Biochemist: What makes this patch of the target, an aldehyde-activating protein from Pseudomonadota, a hard surface to bind?

Structural biologist: It is greasy in the middle and charged around the edge. The target's Leu23, Ile26, Trp93, Phe134 and Leu138 offer oily surface, while its Glu20, Glu92, Glu94, Glu113 and Asp67 bring negative charge and its Lys50 a positive one. A binder has to cover the oily part without stranding charges beside it.

Biochemist: Here are the two chains we start from.
Target: MTISTGGCLCGQVSYDLEQESVLSAIHCHCLDCQKSTGSGKATIVAIPEKNLEIRGALKYYSVVGTDGATIERGFCENCGSPIISAAIGPAEWEGIKFIKAGSLDDSSWISVETNIWKSTARHWDEVREELTTFEQNLKV
Starting binder: GSSDHEEAIILILINHLRRQSKRRGFSEKKFKRLAKKFKRRFRKSSKKNKVAAYDIAMEVLEEAA

Structure prediction before any mutation:
Amino acid sequence: MTISTGGCLCGQVSYDLEQESVLSAIHCHCLDCQKSTGSGKATIVAIPEKNLEIRGALKYYSVVGTDGATIERGFCENCGSPIISAAIGPAEWEGIKFIKAGSLDDSSWISVETNIWKSTARHWDEVREELTTFEQNLKV
Amino acid sequence: GSSDHEEAIILILINHLRRQSKRRGFSEKKFKRLAKKFKRRFRKSSKKNKVAAYDIAMEVLEEAA
Repeated sequence: MTISTGGCLCGQVSYDLEQESVLSAIHCHCLDCQKSTGSGKATIVAIPEKNLEIRGALKYYSVVGTDGATIERGFCENCGSPIISAAIGPAEWEGIKFIKAGSLDDSSWISVETNIWKSTARHWDEVREELTTFEQNLKV
Repeated sequence: GSSDHEEAIILILINHLRRQSKRRGFSEKKFKRLAKKFKRRFRKSSKKNKVAAYDIAMEVLEEAA
């Protein structure tokens, strides 16, 4: 069992996660991810909530998505660093959190599998085309 | 539609089960049985009960020990 650590820029938020419990790592190019990170995408790491321990004060902002699910995004109340998100509503996603990969102290072990929302990707933040890529949400 | 969300979580969890199977030394045949069982159990669950997909995947994995 390998424990990975992370947190916000100012250090007031920190977390531990079990590296082997990570379900997937995804580049999301949607406009909400762009605006909430100030970047061309969010790289997110899906992990069961029971394998993640967060300490410190997070502030949350919620947006209702096009599919009716609410996306809740947590960021440090002091420095603004985006840390975590969750899909609220769909039962199949209950208990799963998405950590922003940029908040990890050491992210060298992450292997991104998928791009989603290529349709809104920016030319100045190029999409890695060799990854599995969806124009919008994940599809099979 | 709602089927897109189900297919998304299925894909993620199948890949997770594949990695967990490799870590535990399971054969490719055993992994494929686990994946089939997970998909069948999850599809039944999502129609009648609101059960987290991750819990179902872990149950299937633990039963194969």

Structural biologist: The binder is a 65-residue minibinder of three helices. Helix 1 supplies most of the interface, with help from Phe42 in helix 2, Lys50 in a loop, and Tyr54 and Asp55 in helix 3. Every structure and every effect on binding here is a structure-prediction model's reasonable guess, not a laboratory result.

Biochemist: Start in helix 3 with D55N, which removes a negative charge but barely changes the size. How does it do?

Structural biologist: It is a poorer predicted binder, so the starting design stays the best design so far. Asp55 forms a salt bridge with the target's Lys50. With Asn55 the model no longer settles on a reliable placement. A likely reason is that a neutral side chain cannot replace that charge pairing.

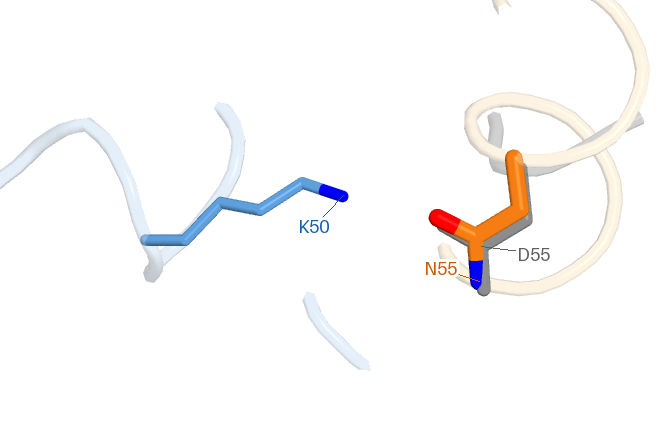
Close-up of D55N laid onto the earlier design's pose, with the old side chain gray, the new one orange and the target's Lys50 blue. Dashes in these pictures mark polar contacts in a single prediction; some don't hold up in repeat predictions, and the text doesn't count them.

Biochemist: D55E keeps the charge at that position and lengthens the side chain. Does that work?

Structural biologist: No, computed binding goes down again, and Asp55 stays. The binder's Glu55 could in principle pair with the target's Lys50, yet the predicted pose is again unreliable. Perhaps the longer side chain fits less well, but the contacts do not show why.

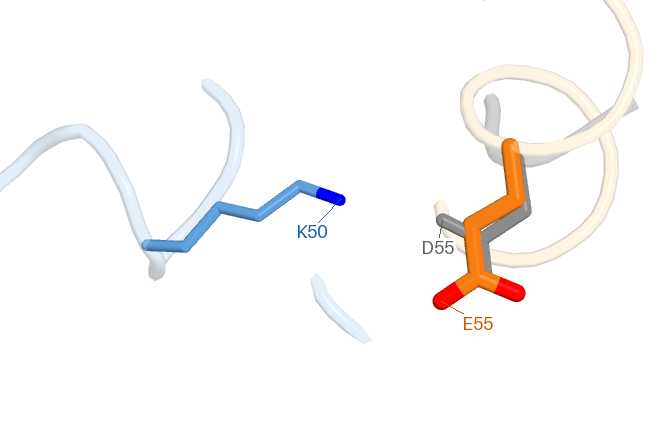
Close-up of D55E laid onto the earlier design's pose, with the target's Lys50.

Biochemist: In helix 2, F42H swaps one aromatic ring for a smaller, more polar one. What is the effect?

Structural biologist: Computed binding is about unchanged, so Phe42 is kept. Phe42 rests against the target's Glu92, whereas His42 has no steady contact. The binder's Glu6 also comes near Glu92, an unfavorable meeting of like charges. Since little is lost overall, the Phe42 contact probably contributes only modestly.

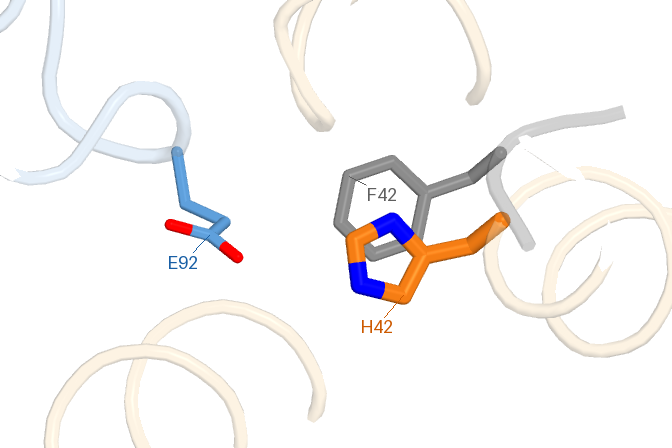
Close-up of F42H, with the target's Glu92.

Biochemist: Near the start of helix 1, E7F trades a charge for a large oily ring. Is it an improvement?

Structural biologist: It makes no real difference to predicted affinity, and Glu7 remains. Glu7 lies against the target's Val140, while Phe7 lies against Lys139 instead. The whole pose shifts, and the binder's His16 loses its hydrogen bond to the backbone of the target's Val22. The new ring's contact may simply be offset by that loss.

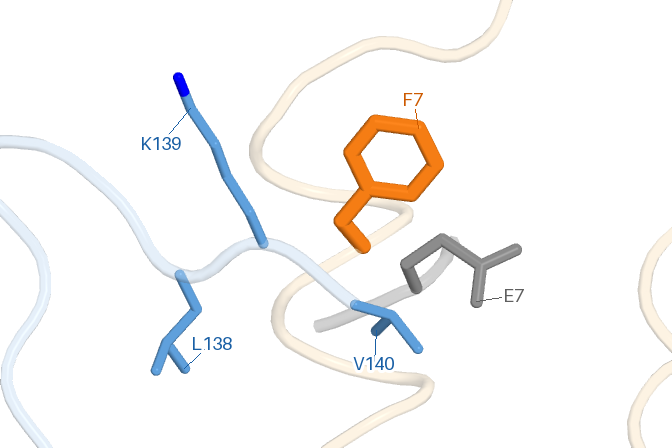
Close-up of E7F, with the target's Leu138, Lys139 and Val140.

Biochemist: A52M puts a longer, oily side chain in the loop before helix 3. What does the extra reach bring?

Structural biologist: The predicted effect is close to neutral, so Ala52 stays. Ala52 only grazes the target's Ala91 and Glu94, and Met52 makes fuller contact with Glu94 and Gly95. An oily chain against a charged residue and a glycine probably has little to gain.

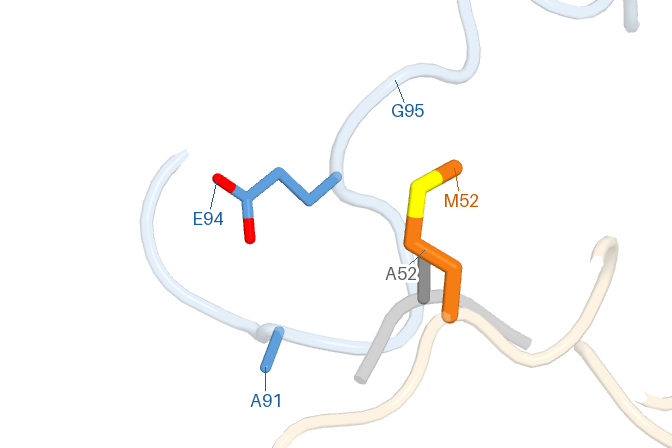
Close-up of A52M, with the target's Ala91, Glu94 and Gly95.

Biochemist: Back in helix 1, L11F exchanges a branched oily side chain for an aromatic one. How does that variant fare?

Structural biologist: It is a better predicted binder and becomes the best design so far. Leu11 touches the target's Phe134; Phe11 touches both Phe134 and Leu138. The larger ring plausibly covers more of the oily surface. The binder's His5 also gains a hydrogen bond to the target's Trp93, so the ring may not account for the whole gain.

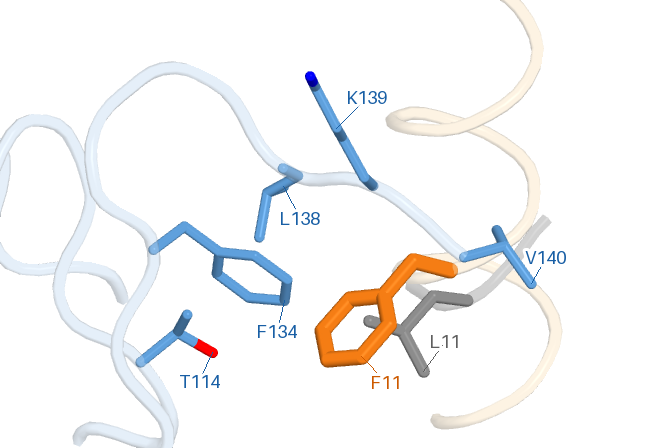
Close-up of L11F, with the target's Thr114, Phe134, Leu138, Lys139 and Val140.

Biochemist: With Phe11 in place, A53P introduces a proline at the start of helix 3. Does the helix accept it?

Structural biologist: It seems to, because computed binding holds level, though Ala53 is retained. Ala53 just brushes the target's Glu92, and Pro53 sits more firmly against it. The Asp55 salt bridge to the target's Lys50 appears in this model, but Glu6 loses its backbone hydrogen bond to Glu92 and is left with like charges close together. Those changes may roughly cancel.

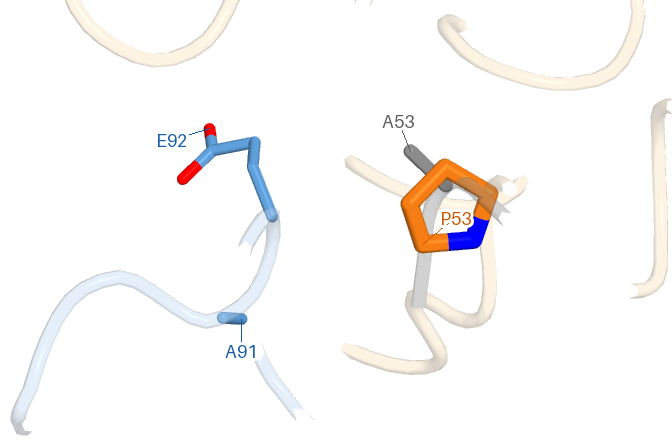
Close-up of A53P, with the target's Ala91 and Glu92.

Biochemist: Next door, Y54R replaces an aromatic side chain with a long, positively charged one. What happens?

Structural biologist: The mutation is expected to hurt binding, so Tyr54 stays. Tyr54 covers the target's Leu23, Pro48 and Lys50. Arg54 leaves the model without a dependable pose. The likely problem is a positive charge placed where the target offers oily surface and a lysine of its own.

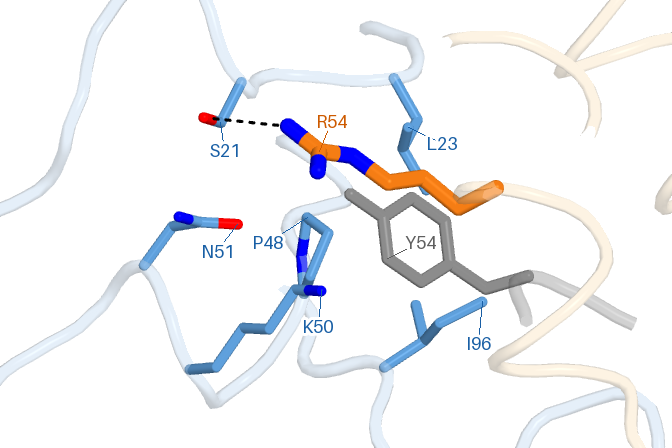
Close-up of Y54R, with the target's Ser21, Leu23, Pro48, Lys50, Asn51 and Ile96.

Biochemist: N15T, in helix 1, swaps one small polar side chain for another. Does it matter?

Structural biologist: Hardly, as predicted affinity is about the same and Asn15 is kept. Either residue only skims the target's Glu113. Elsewhere the binder's Ile12 reaches the target's Ile26, but His5 loses its contact with Glu92 and its hydrogen bond to Trp93, and Glu6 loses its backbone hydrogen bond to Glu92. With so light a contact at position 15, a small effect is unsurprising.

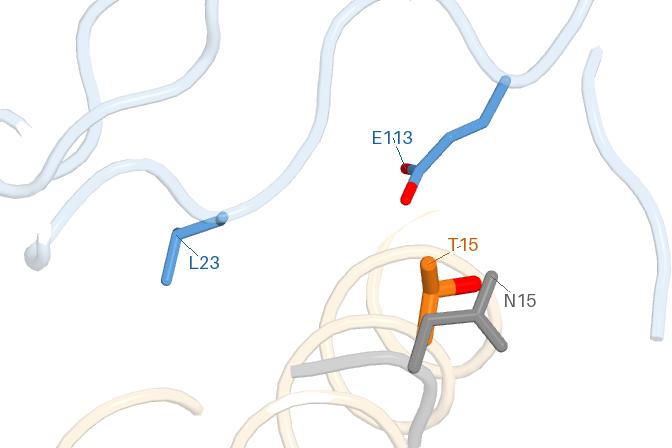
Close-up of N15T, with the target's Leu23 and Glu113.

Biochemist: One residue further along, H16F replaces a polar ring with an oily one. Which does the model prefer?

Structural biologist: The Phe: computed binding goes up, and this variant, carrying Phe11 and Phe16, is now the best design so far. Both His16 and Phe16 lie against the target's Leu23, and an oilier ring probably suits that neighbor better. The binder's Ile9 also reaches the target's Ile96 and the Asp55 salt bridge returns, while the backbone hydrogen bond from Glu6 to Glu92 is lost.

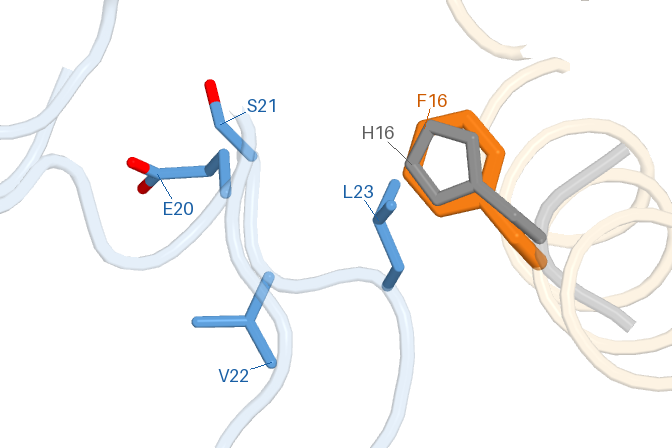
Close-up of H16F, with the target's Glu20, Ser21, Val22 and Leu23.

Biochemist: Position 42 comes up again with F42W, a larger aromatic this time. Is there room for it?

Structural biologist: Apparently not, since this is a far poorer predicted binder and Phe42 stays. Phe42 touches the target's Glu92, but with Trp42 the model finds no trustworthy pose. The smaller His42 was tolerated, so excess bulk is the likelier fault.

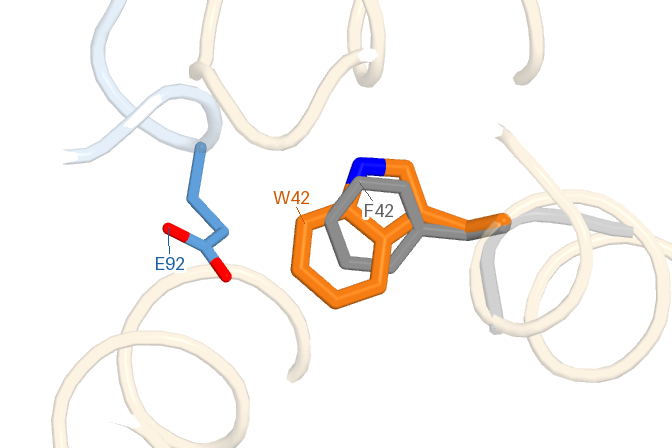
Close-up of F42W laid onto the earlier design's pose, with the target's Glu92.

Biochemist: In the middle of helix 1, I12Y turns a compact oily residue into a larger aromatic with a hydroxyl. What follows?

Structural biologist: The predicted effect is negative, so Ile12 remains. Ile12 touches the target's Leu23, Ser24, Trp93 and Leu138. Tyr12 trades Leu23 for Ile26 and keeps the others. Meanwhile Ala8 loses Trp93, Ile9 loses Ile96 and Phe11 loses Phe134, which new contacts from Phe16 to Ser21 and from Arg23 to Glu20 do not make up for. The bigger side chain probably disturbs its neighbors.

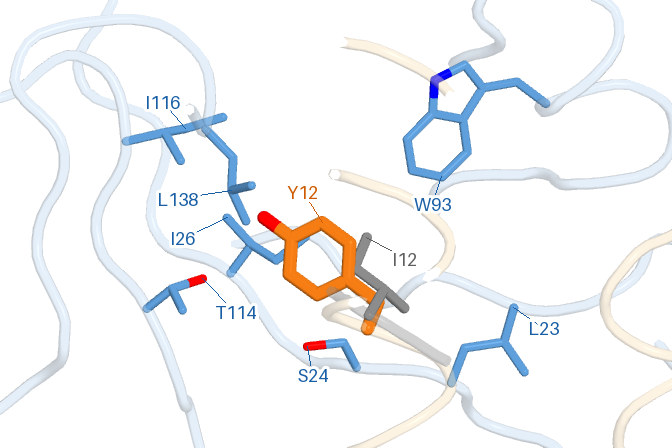
Close-up of I12Y, with the target's Leu23, Ser24, Ile26, Trp93, Thr114, Ile116 and Leu138.

Biochemist: I12R tests a long, charged side chain in the same place. How does it compare?

Structural biologist: It is expected to reduce affinity severely, and Ile12 is kept once more. The contacts with Leu23, Ser24, Trp93 and Leu138 give way to a model with no credible pose. A positive charge is most likely a poor match for such oily surroundings.

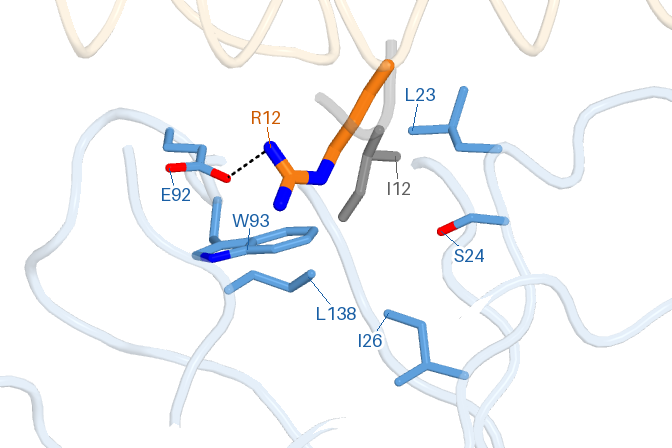
Close-up of I12R, with the target's Leu23, Ser24, Ile26, Glu92, Trp93 and Leu138.

Biochemist: Near the helix's start, H5R brings a positive charge toward the target's acidic residues. Does it pay off?

Structural biologist: Not noticeably; predicted binding is about level, so His5 stays. His5 touches Asp67, Pro90, Glu92 and Trp93, with hydrogen bonds to Asp67 and Trp93. Arg5 forms salt bridges with Asp67 and Glu92, but its contacts with Trp93 go, as does the Asp55 salt bridge to the target's Lys50. The new charge pairs may only compensate for what is given up.

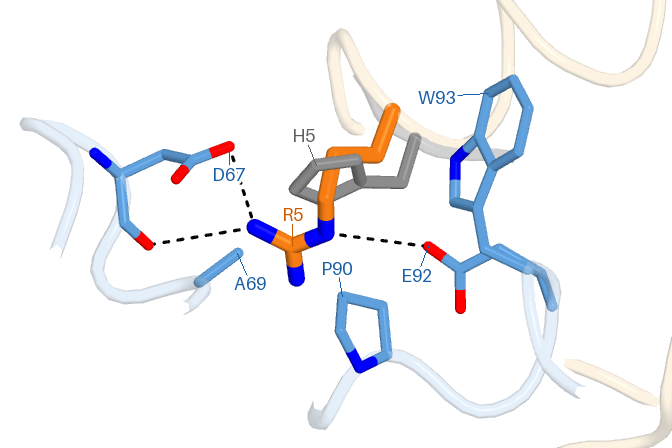
Close-up of H5R, with the target's Asp67, Ala69, Pro90, Glu92 and Trp93.

Biochemist: I9V, also in helix 1, trims a single carbon from an oily side chain. Can so small a change register?

Structural biologist: It does, as a far better predicted binder and the new best design so far, with Val9, Phe11 and Phe16 together. Ile9 touches the target's Glu92, Trp93 and Ile96; Val9 keeps the first two and drops Ile96. The binder's Asn15 now rests on Glu113 and Phe16 on Ser21. A slimmer side chain may let the helix sit better, but these contacts do not explain so large a gain.

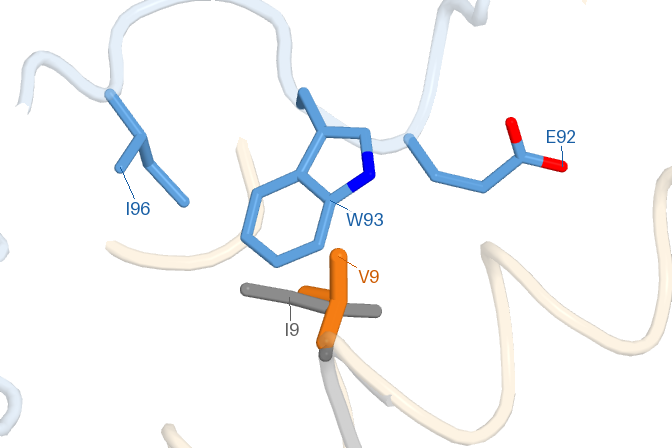
Close-up of I9V, with the target's Glu92, Trp93 and Ile96.

Biochemist: F16Q puts a polar, non-aromatic side chain where Phe16 now sits. What does the model make of it?

Structural biologist: Computed binding drops sharply, so Phe16 stays. Phe16 covers the target's Ser21 and Leu23, whereas Gln16 yields no reliable pose. Losing the oily ring beside Leu23 is the probable cause.

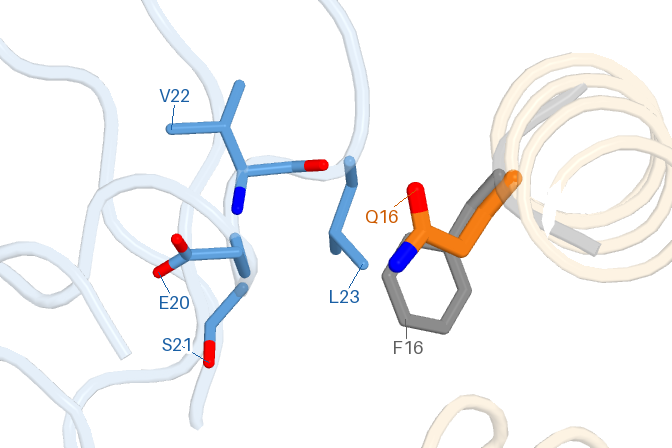
Close-up of F16Q, with the target's Glu20, Ser21, Val22 and Leu23.

Biochemist: E7Q removes the charge at position 7 but keeps the side chain's shape. Is the charge needed?

Structural biologist: Seemingly not, because predicted affinity is essentially unchanged, and Glu7 is kept. Both residues lie against the target's Val140, and Gln7 adds a hydrogen bond to that residue's backbone. His5 also touches Asp67, and the like-charge approach of Glu6 to Glu92 disappears. These apparent gains don't add up to a better prediction, and the contacts don't say why.

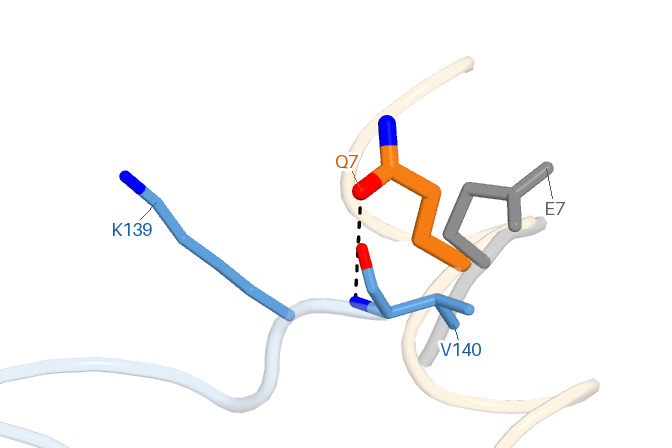
Close-up of E7Q, with the target's Lys139 and Val140.

Biochemist: Finally E62K, a full charge reversal late in helix 3. Does it reach the target?

Structural biologist: It doesn't, and computed binding stays about where it was, so Glu62 is retained. Neither Glu62 nor Lys62 has a steady contact with the target, which fits the small effect.

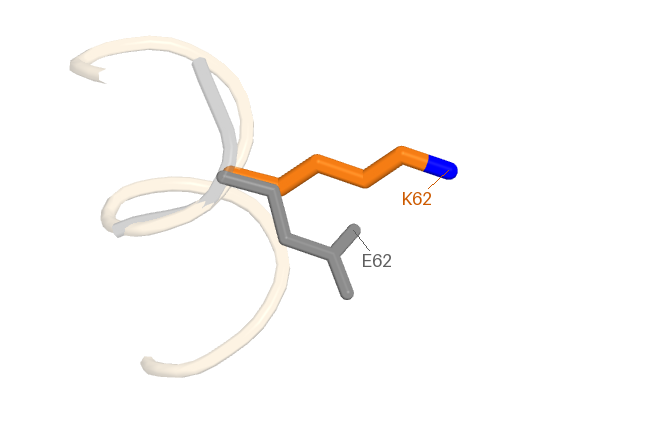
Close-up of E62K, with no target residue near enough to be drawn.

Biochemist: Which design stands at the end?

Structural biologist: The one carrying I9V + L11F + H16F, which is a far better predicted binder than the starting design.
Final binder: GSSDHEEAVIFILINFLRRQSKRRGFSEKKFKRLAKKFKRRFRKSSKKNKVAAYDIAMEVLEEAA

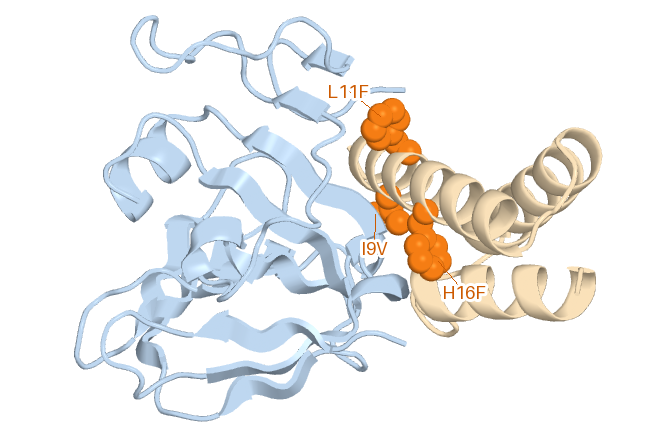
The whole final complex, with the target pale blue, the binder pale orange and the side chains that differ from the start shown as orange spheres.

Biochemist: So what does this target want from a binder?

Structural biologist: The predictions favor an oily face on helix 1. Position 12 needs a compact oily residue such as Ile against the target's Leu23, Trp93 and Leu138; Tyr is poorer and Arg much worse. Phe is favored at position 11, near Phe134 and Leu138, and at position 16, beside Leu23, where His is weaker and Gln far weaker. Val is strongly preferred to Ile at position 9, for reasons the contacts leave open.

On helix 3, keep Tyr54 over Leu23 and Pro48 rather than a positive charge. Keep Asp55 for the target's Lys50, as neither Asn nor Glu replaces it well, although that salt bridge comes and goes between models. At position 42, Phe or His is acceptable, but Trp is too much.

Biochemist: And where is there freedom?

Structural biologist: At the edges. Position 5 accepts His or Arg near the acidic residues, and position 7 takes Glu, Gln or Phe. The single changes tried at 15, 52, 53 and 62 hardly matter either. Arg19, which pairs with the target's Glu113, and Gln20, which hydrogen-bonds to the backbone of Glu20, were never varied, so their importance is untested. Above all, avoid placing charged or strongly polar side chains over the oily center, and avoid assuming that a bigger side chain or an extra contact means tighter predicted binding.